N(4)-acetylcytidine amidohydrolase from Gammaproteobacteria is an enzyme that removes the acetyl group from N(4)-acetylcytidine. The target sequence, possibly a single domain of the protein, was: MSAPSKITFFEFLTPLIKAGKKTITIRDASEAHYVPSSTVSVYTLETNEKVCNIRILSVEPLAFSDINQHHAEQESMDLERLKTLIREIYPNIDSLFEIRYELIN

The site combined hydrophobic and charged side chains. Target Phe10, Leu45 and Glu46 lay in loops, while Glu11, Phe12, Arg81, Leu85, Glu88 and Ile89 lay in helices. All structures and binding outcomes described here came from computational prediction, not from measurement.

The binder was a nanobody, numbered sequentially rather than by an antibody scheme, and its starting sequence was: QGQLVESGGGLVQPGGSLRLSCADAGDISGNNILAWYRQAPGKERELVARIVVLDYTKYADFVKGRFTISRDNAKSTLYLQMNSLKPEDTAMYYCARRGLRLLEYPYWGQGTRVTVSA

Predicted structure:
């Protein structure tokens, strides 16, 4: 199984990625197999349009209860709204992953 | 894995209103991109409105504030409220859902016909 080369984000988040303001994404185990140092192409989830490229820096376990204000700042939303988003995407999943990345040209 | 069933279409005069519903035997909550599309005879299917997590929405330019997409997760139902209808809105209207993965194909309903004429 090869390293993943693509990642999707909702359109409303992609301006934050392109501005370099969003450098963390929270995923469940099904998307925890990104490889540090690899280059990954970012696409919109809704329209499958290419947005940019990123380099994966780390993939680390993150308990839902450990989601904090720094994560919320990455999404430009308050912590309660972020936790609502995560529960909507990953209902009943408490063992998540923090994926850090950097924008590349 | 449910079947999408649209309802609420019909014949309406210009300026009238219709509310389309899309019922899914499965769960339409949070993990899906939900949308309404339409297709007039001889034309390509086009997006009307889309709703995603946290109820973020997008509307096609031709909607111009006349339509509202919404959902009721408790009822597993997607809605399209259509106001100020014009003859140009005449088409088959389809609901669609797609999962959150890049390679998932849309799951389409059978459609409901909307006809706007005097």
């Amino acid at each position: 199984m090869s390293a993943p080369s693509k990642i999707t984000f909702f359109e409303f988040l992609t301006p934050l990625i392109k501005a370099g303001k969003k450098t963390i994404t929270i995923r469940d185990a099904s998307e925890a197999h990104y490889v540090p140092s690899s280059t990954v192409s970012v696409y919109t989830l809704e329209t499958n349009e290419k947005v940019c490229n990123i380099r994966i820096l780390s993939v680390e376990p993150l308990a839902f209860s450990d989601i904090n204000q720094h994560h919320a700042e990455q999404e430009s939303m308050d912590l309660e709204r972020l936790k609502t988003l995560i529960r909507e995407i990953y209902p009943n999943i408490d063992s998540l992953f923090e994926i850090r990345y950097e924008l590349i040209n | 894995q449910g079947q999408l069933v649209e309802s609420g279409g019909g014949l309406v005069q210009p300026g009238g209103s219709l509310r389309l519903s899309c019922a899914d035997a499965g769960d339409i909550s949070g993990n899906n991109i939900l949308a309404w599309y339409r297709q007039a005879p001889g034309k390509e299917r086009e997006l009307v409105a889309r709703i995603v997590v946290l109820d973020y929405t997008k509307y096609a330019d031709f909607v111009k504030g006349r339509f509202t997409i919404s959902r009721d997760n408790a009822k597993s139902t997607l809605y399209l409220q259509m106001n100020s209808l014009k003859p140009e809105d005449t088409a088959m209207y389809y609901c669609a859902r797609r999962g959150l993965r890049l390679l998932e194909y849309p799951y389409w309903g059978q459609g409901t016909r909307v006809t706007v004429s005097a």

In this initial working design, CDR2 residues Val52, Val53, Leu54 and Tyr56 together covered target Phe10, Phe12 and Leu85. Binder Arg50 and Arg71 formed salt bridges with target Glu11 and Glu88, respectively. Each mutant carried substitutions in the binder and was compared with the working design from which it was made.

## Mutant 1

The pair p.Val52Ile and p.Gly99Val was predicted to weaken binding and was discarded. In CDR2, Ile52 kept the valine's contacts with target Phe10 and Glu46 and also reached Phe12. Position 99, in CDR3, made no lasting contact before or after. The contacts did not explain the loss.

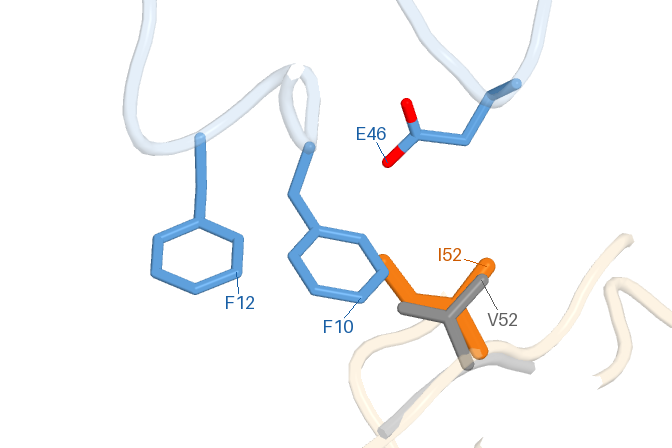
Binder p.Val52Ile, with the old side chain in gray, the new one in orange, and target Phe10, Phe12 and Glu46 in blue. These views use one predicted model apiece and draw its polar contacts as dashes; the discussion ignores those that don't recur across predictions.

## Mutant 2

Together, p.Val52His and p.Val53Asn were predicted to destabilize the complex severely. Val52 had rested against target Phe10 and Glu46, and Val53 against Phe10, Phe12, Leu85 and Glu88. The mutant could not be placed reliably on the target, perhaps because polar side chains are costly to bury against such a hydrophobic surface.

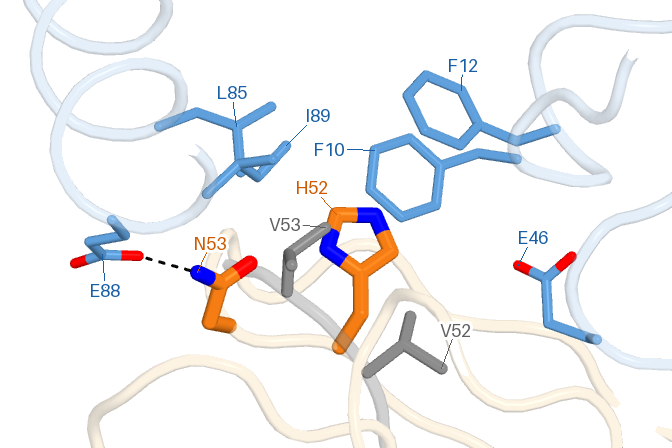
Binder p.Val52His and p.Val53Asn with target Phe10, Phe12, Glu46, Leu85 and Glu88.

## Mutant 3

The substitutions p.Gly30Asp and p.Tyr56Leu were predicted to be highly damaging. Gly30, in CDR1, had only grazed target Glu88, while Tyr56 had lain against Phe12. No dependable binding mode emerged. Repulsion between the aspartate and Glu88, or loss of an aromatic pairing, could have been responsible.

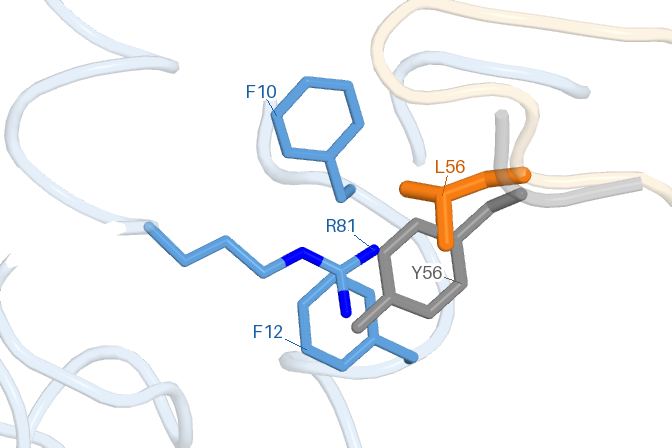
Binder p.Tyr56Leu with target Phe10, Phe12 and Arg81.

## Mutant 4

With p.Leu54Val and p.Leu100Glu, the nanobody was predicted to bind far more weakly. Leu54 had contacted target Arg81 and Leu85, with a backbone hydrogen bond to Glu88, and CDR3 Leu100 had covered target Phe10 and Leu45. The mutant's placement was uncertain, but valine may have lacked reach, and glutamate probably suited its nonpolar neighbours poorly.

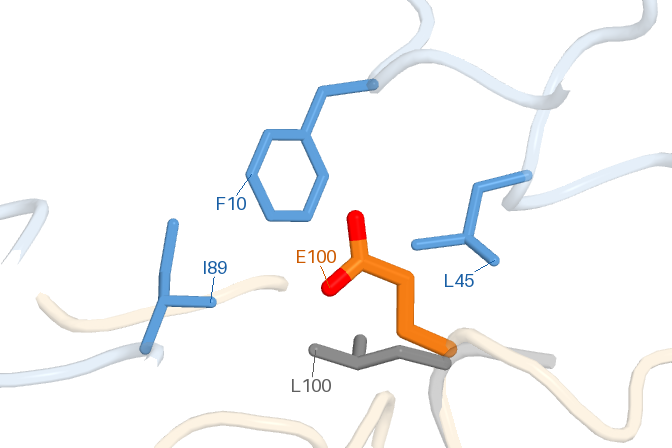
Binder p.Leu100Glu with target Phe10, Leu45 and Ile89.

## Mutant 5

A large destabilization was predicted for p.Asn31Ala with p.Val52Thr. Asn31, in CDR1, had touched target Ile89 and hydrogen-bonded to its backbone. Alanine lacked that amide, and threonine introduced a hydroxyl where valine had met target Phe10. Either could have mattered, but the modelled complex was too uncertain to define new contacts.

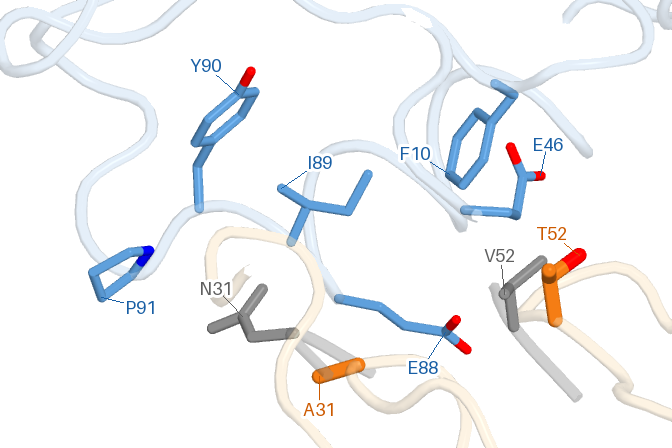
Binder p.Asn31Ala and p.Val52Thr with target Phe10, Glu46, Glu88 and Ile89.

## Mutant 6

The mutant carrying p.Asn31Arg and p.Leu102Ala was predicted to bind far more tightly and became the working design. Arg31 gave up the hydrogen bond to target Ile89 but lay against both Ile89 and the loop residue Pro91. In CDR3, Ala102 lost the leucine's marginal contacts with target Thr8 and Asn48. Wider coverage by the long arginine side chain was a plausible cause, although removing the leucine may also have helped.

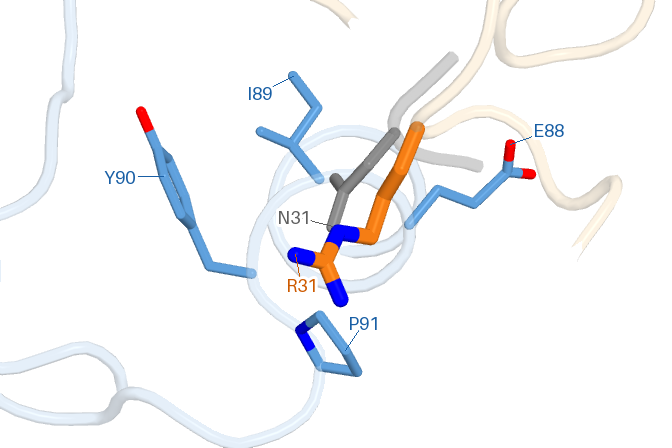
Binder p.Asn31Arg with target Glu88, Ile89, Tyr90 and Pro91.

## Mutant 7

The combination of p.Arg31Ser and p.Leu103Gly was predicted to be tolerated, leaving binding about unchanged, and was not adopted. Ser31 lost target Ile89 and Pro91 and only brushed Leu45. Unlike the leucine, Gly103 engaged the target, forming a backbone-to-backbone hydrogen bond with Leu45.

Binder Arg98 and Ala102 also settled against target Leu45, and binder Ile33 against Phe10. Meanwhile, Arg98 lost its hydrogen bonds to the target backbone at Leu45 and Glu46, and binder Leu100 left Phe10. These gains and losses may have cancelled.

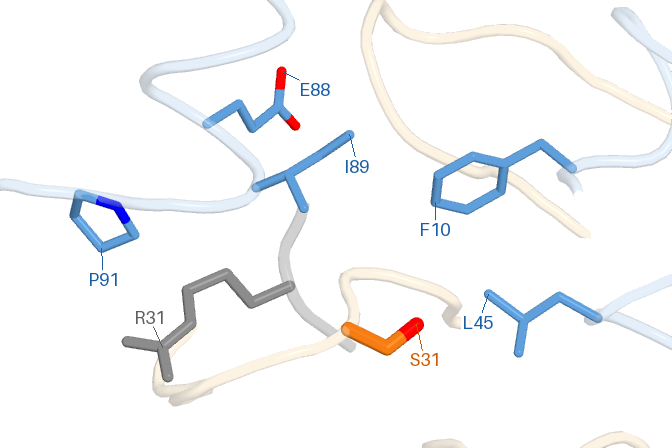
Binder p.Arg31Ser with target Phe10, Leu45, Glu88, Ile89 and Pro91.

## Mutant 8

Much weaker binding was predicted for p.Arg31Val with p.Tyr56Trp. Val31 retained target Ile89 but did not reach Pro91. Trp56 stayed against target Phe12 but lacked the hydrogen bond to Arg81 that Tyr56 made in the working design. Each replacement thus preserved only part of its predecessor's role, and either loss may have contributed.

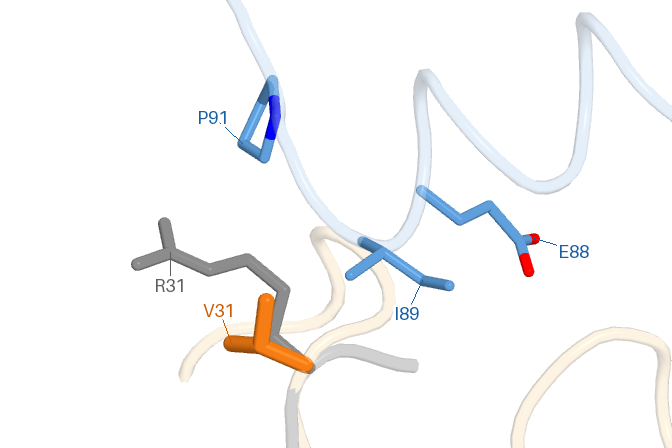
Binder p.Arg31Val with target Glu88, Ile89 and Pro91.

## Mutant 9

Introducing p.Lys58His and p.Leu100Tyr was predicted to destabilize the complex. In CDR2, Lys58 had formed a salt bridge with target Glu11, whereas the shorter, mostly neutral histidine made no persistent contact. Tyr100 kept target Leu45 but lost Phe10, suggesting that a rigid ring fitted there less well than leucine. The two effects could not be separated.

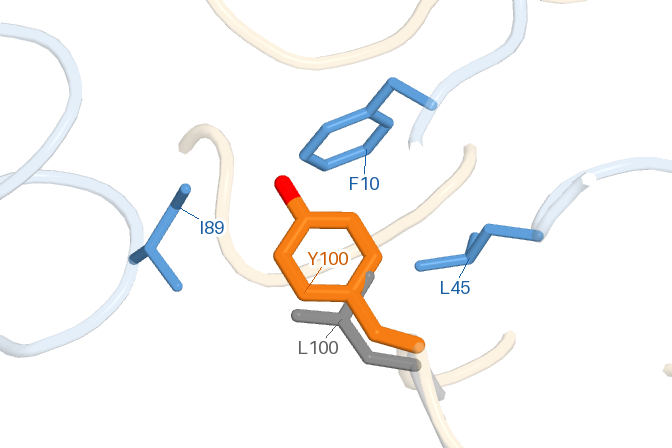
Binder p.Leu100Tyr with target Phe10, Leu45 and Ile89.

## Mutant 10

The pair p.Val52Lys and p.Leu54Phe was predicted to be severely damaging, and no trustworthy bound arrangement was found. Lysine might have paired with target Glu46, but would also have brought a charge beside Phe10. Phenylalanine may have been too bulky where Leu54 had fitted against target Arg81, Thr84 and Leu85.

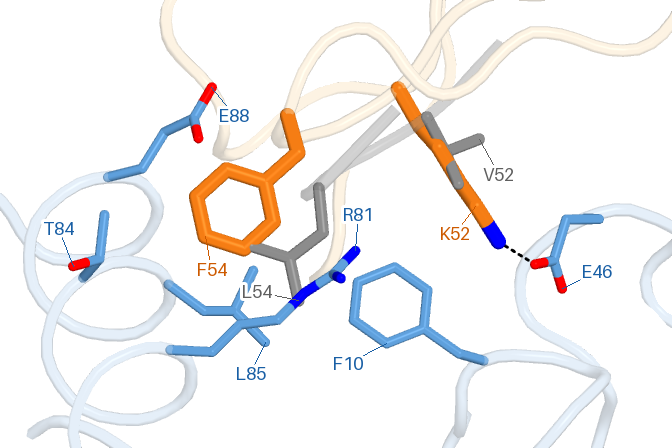
Binder p.Val52Lys and p.Leu54Phe with target Phe10, Glu46, Arg81, Thr84 and Leu85.

## Mutant 11

The CDR3 substitutions p.Gly99Pro and p.Arg101Lys were predicted to be advantageous, and both entered the working design. Lys101 hydrogen-bonded to Ser30 in a target loop, whereas the arginine had made no stable contact. Neither glycine nor proline at position 99 engaged the target steadily. The gain could have come from the new bond, from proline stiffening CDR3, or from both.

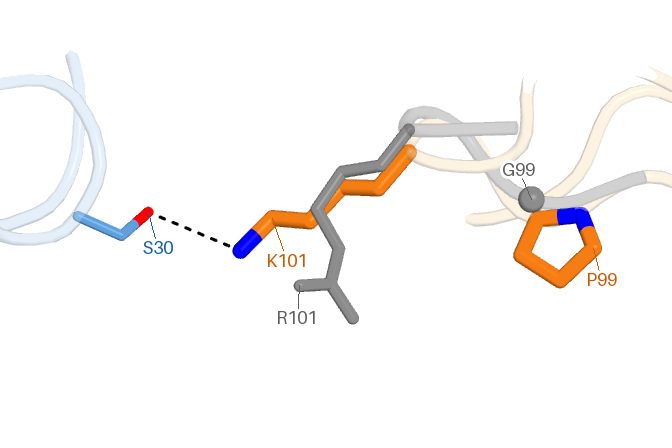
Binder p.Gly99Pro and p.Arg101Lys with target Ser30.

## Mutant 12

With p.Arg31Tyr and p.Lys101Asn, the nanobody was predicted to bind much more weakly. Tyr31 only skimmed target Glu88 and Ile89 and lost Pro91, while Asn101 lost the hydrogen bond to target Ser30. Long, flexible side chains appeared better able to reach these edges of the site.

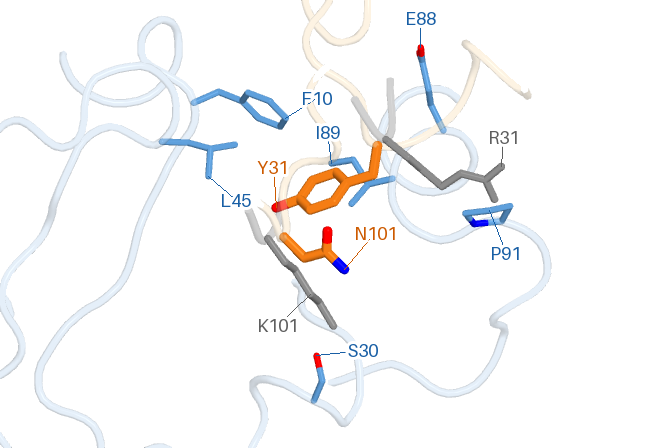
Binder p.Arg31Tyr and p.Lys101Asn with target Ser30, Glu88, Ile89 and Pro91.

## Mutant 13

Combining p.Arg31Ala with p.Val52Thr was predicted to destabilize the complex greatly. Ala31 made only glancing contact with target Glu88 and Ile89, and none with Pro91. Thr52, although close to valine in shape, kept target Phe10 but lost Glu46. Reduced packing at either position may have accounted for the result.

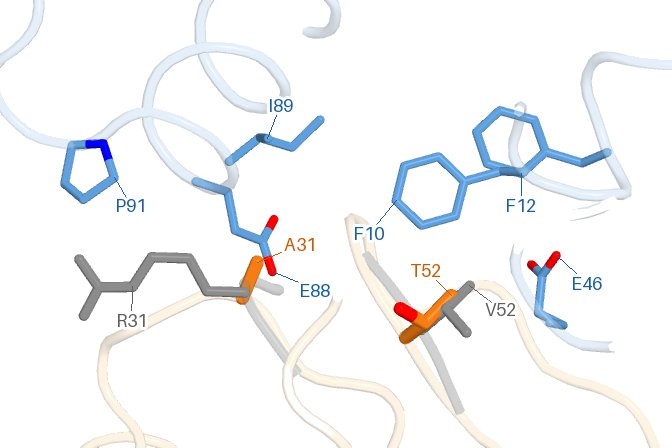
Binder p.Arg31Ala and p.Val52Thr with target Phe10, Glu46, Glu88, Ile89 and Pro91.

## Mutant 14

The mutant bearing p.Val52Lys and p.Tyr56Val was predicted to bind far more weakly, and its position on the target remained unresolved. Lysine again replaced a small hydrophobic neighbour of target Phe10. Val56 had neither the ring that had met target Phe12 nor a hydroxyl to bond with Arg81, so both changes were plausible causes.

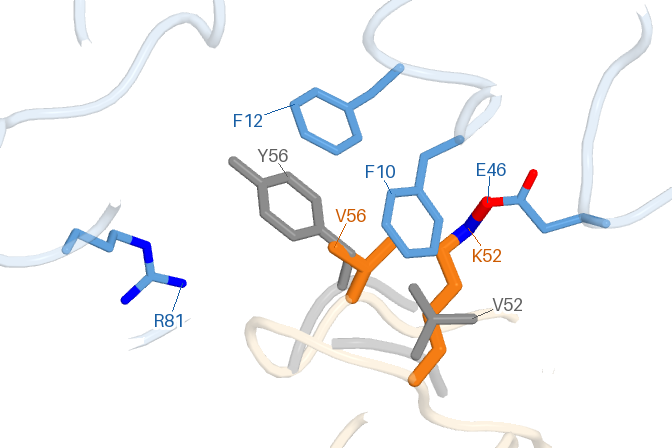
Binder p.Val52Lys and p.Tyr56Val with target Phe10, Phe12, Glu46 and Arg81.

## Mutant 15

Together, p.Arg31Ser and p.Val52Thr were predicted to be very damaging. Ser31 exchanged the contacts with target Ile89 and Pro91 for a main-chain hydrogen bond to the Glu88 backbone, and Thr52 again kept target Phe10 but lost Glu46. Serine had been tolerated in mutant 7, so the threonine, or the absence of that mutant's CDR3 rearrangement, may have made the difference.

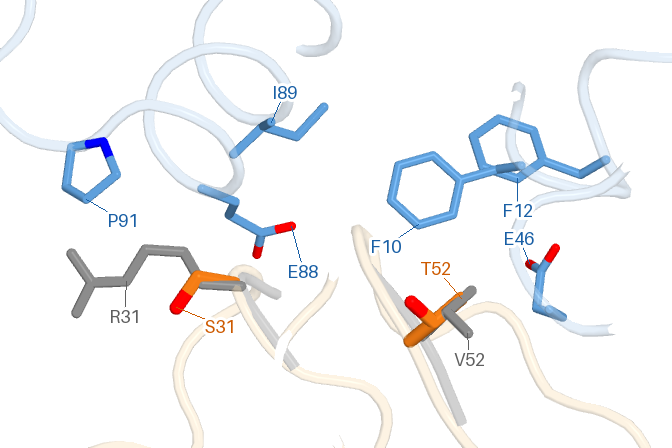
Binder p.Arg31Ser and p.Val52Thr with target Phe10, Glu46, Glu88, Ile89 and Pro91.

## Mutant 16

A much less stable complex was predicted for p.Val52Ile with p.Leu54Glu. Ile52 retained target Phe10 and Glu46, but Glu54 kept none of the leucine's contacts with target Arg81, Thr84, Leu85 and Glu88. Binder Val53 also lost target Phe10 and Phe12. A new salt bridge from binder Asp55 to target Arg81 apparently could not compensate for the lost hydrophobic packing.

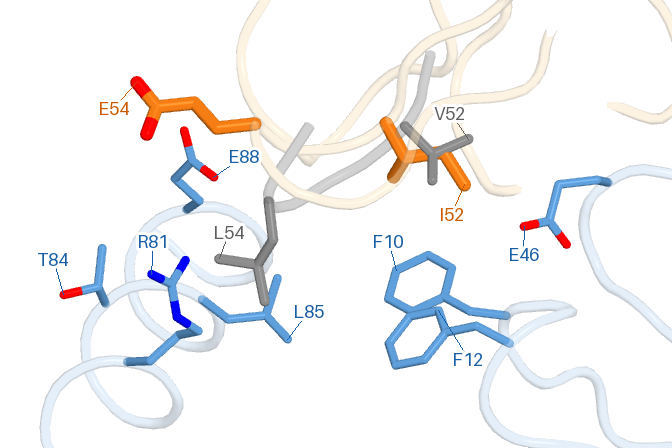
Binder p.Val52Ile and p.Leu54Glu with target Phe10, Phe12, Glu46, Arg81, Leu85 and Glu88.

## The final design and the target's preferences

The best design overall was mutant 11, which carried p.Asn31Arg, p.Gly99Pro, p.Arg101Lys and p.Leu102Ala. Its interface was modelled with confidence, and it was predicted to bind far more tightly than the starting nanobody. Its sequence was: QGQLVESGGGLVQPGGSLRLSCADAGDISGRNILAWYRQAPGKERELVARIVVLDYTKYADFVKGRFTISRDNAKSTLYLQMNSLKPEDTAMYYCARRPLKALEYPYWGQGTRVTVSA

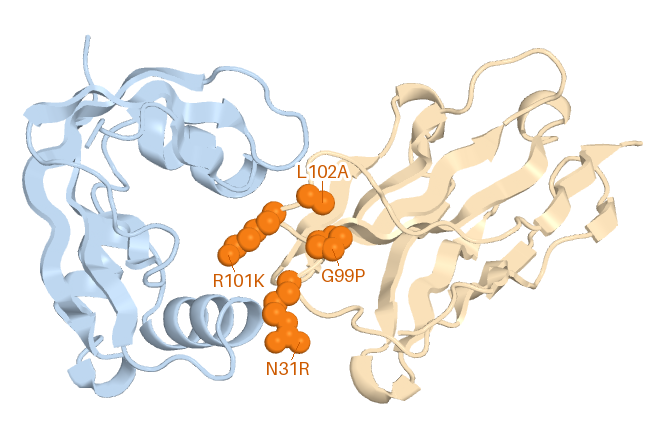
The whole final complex, with the target in pale blue, the binder in pale orange and side chains differing from the start as orange spheres.

The predictions favored a hydrophobic CDR2 core: compact valines at binder positions 52 and 53 against target Phe10, leucine at 54 along the helix bearing target Leu85, and tyrosine at 56 to meet both target Phe12 and Arg81. Binder Ile33 and Leu100 extended this aliphatic surface over target Leu45. Around the core, they favored long, basic side chains. Binder Arg50 and framework Arg71 paired with target Glu11 and Glu88, Arg98 bonded to the target backbone at Leu45 and Glu46, Arg31 covered target Ile89 and Pro91, and Lys101 reached target Ser30.

The predictions disfavored mutants with polar or larger residues at binder positions 52 and 53, or any tested replacement of Leu54, Tyr56 or Leu100. Loss of Arg31 was tolerated only alongside a rearrangement of CDR3 contacts. Because substitutions were always paired, and positions 33, 50, 71 and 98 were never varied, these individual preferences remained inferences. Overall, the predictions favored preserving the hydrophobic core and adding contacts at its rim.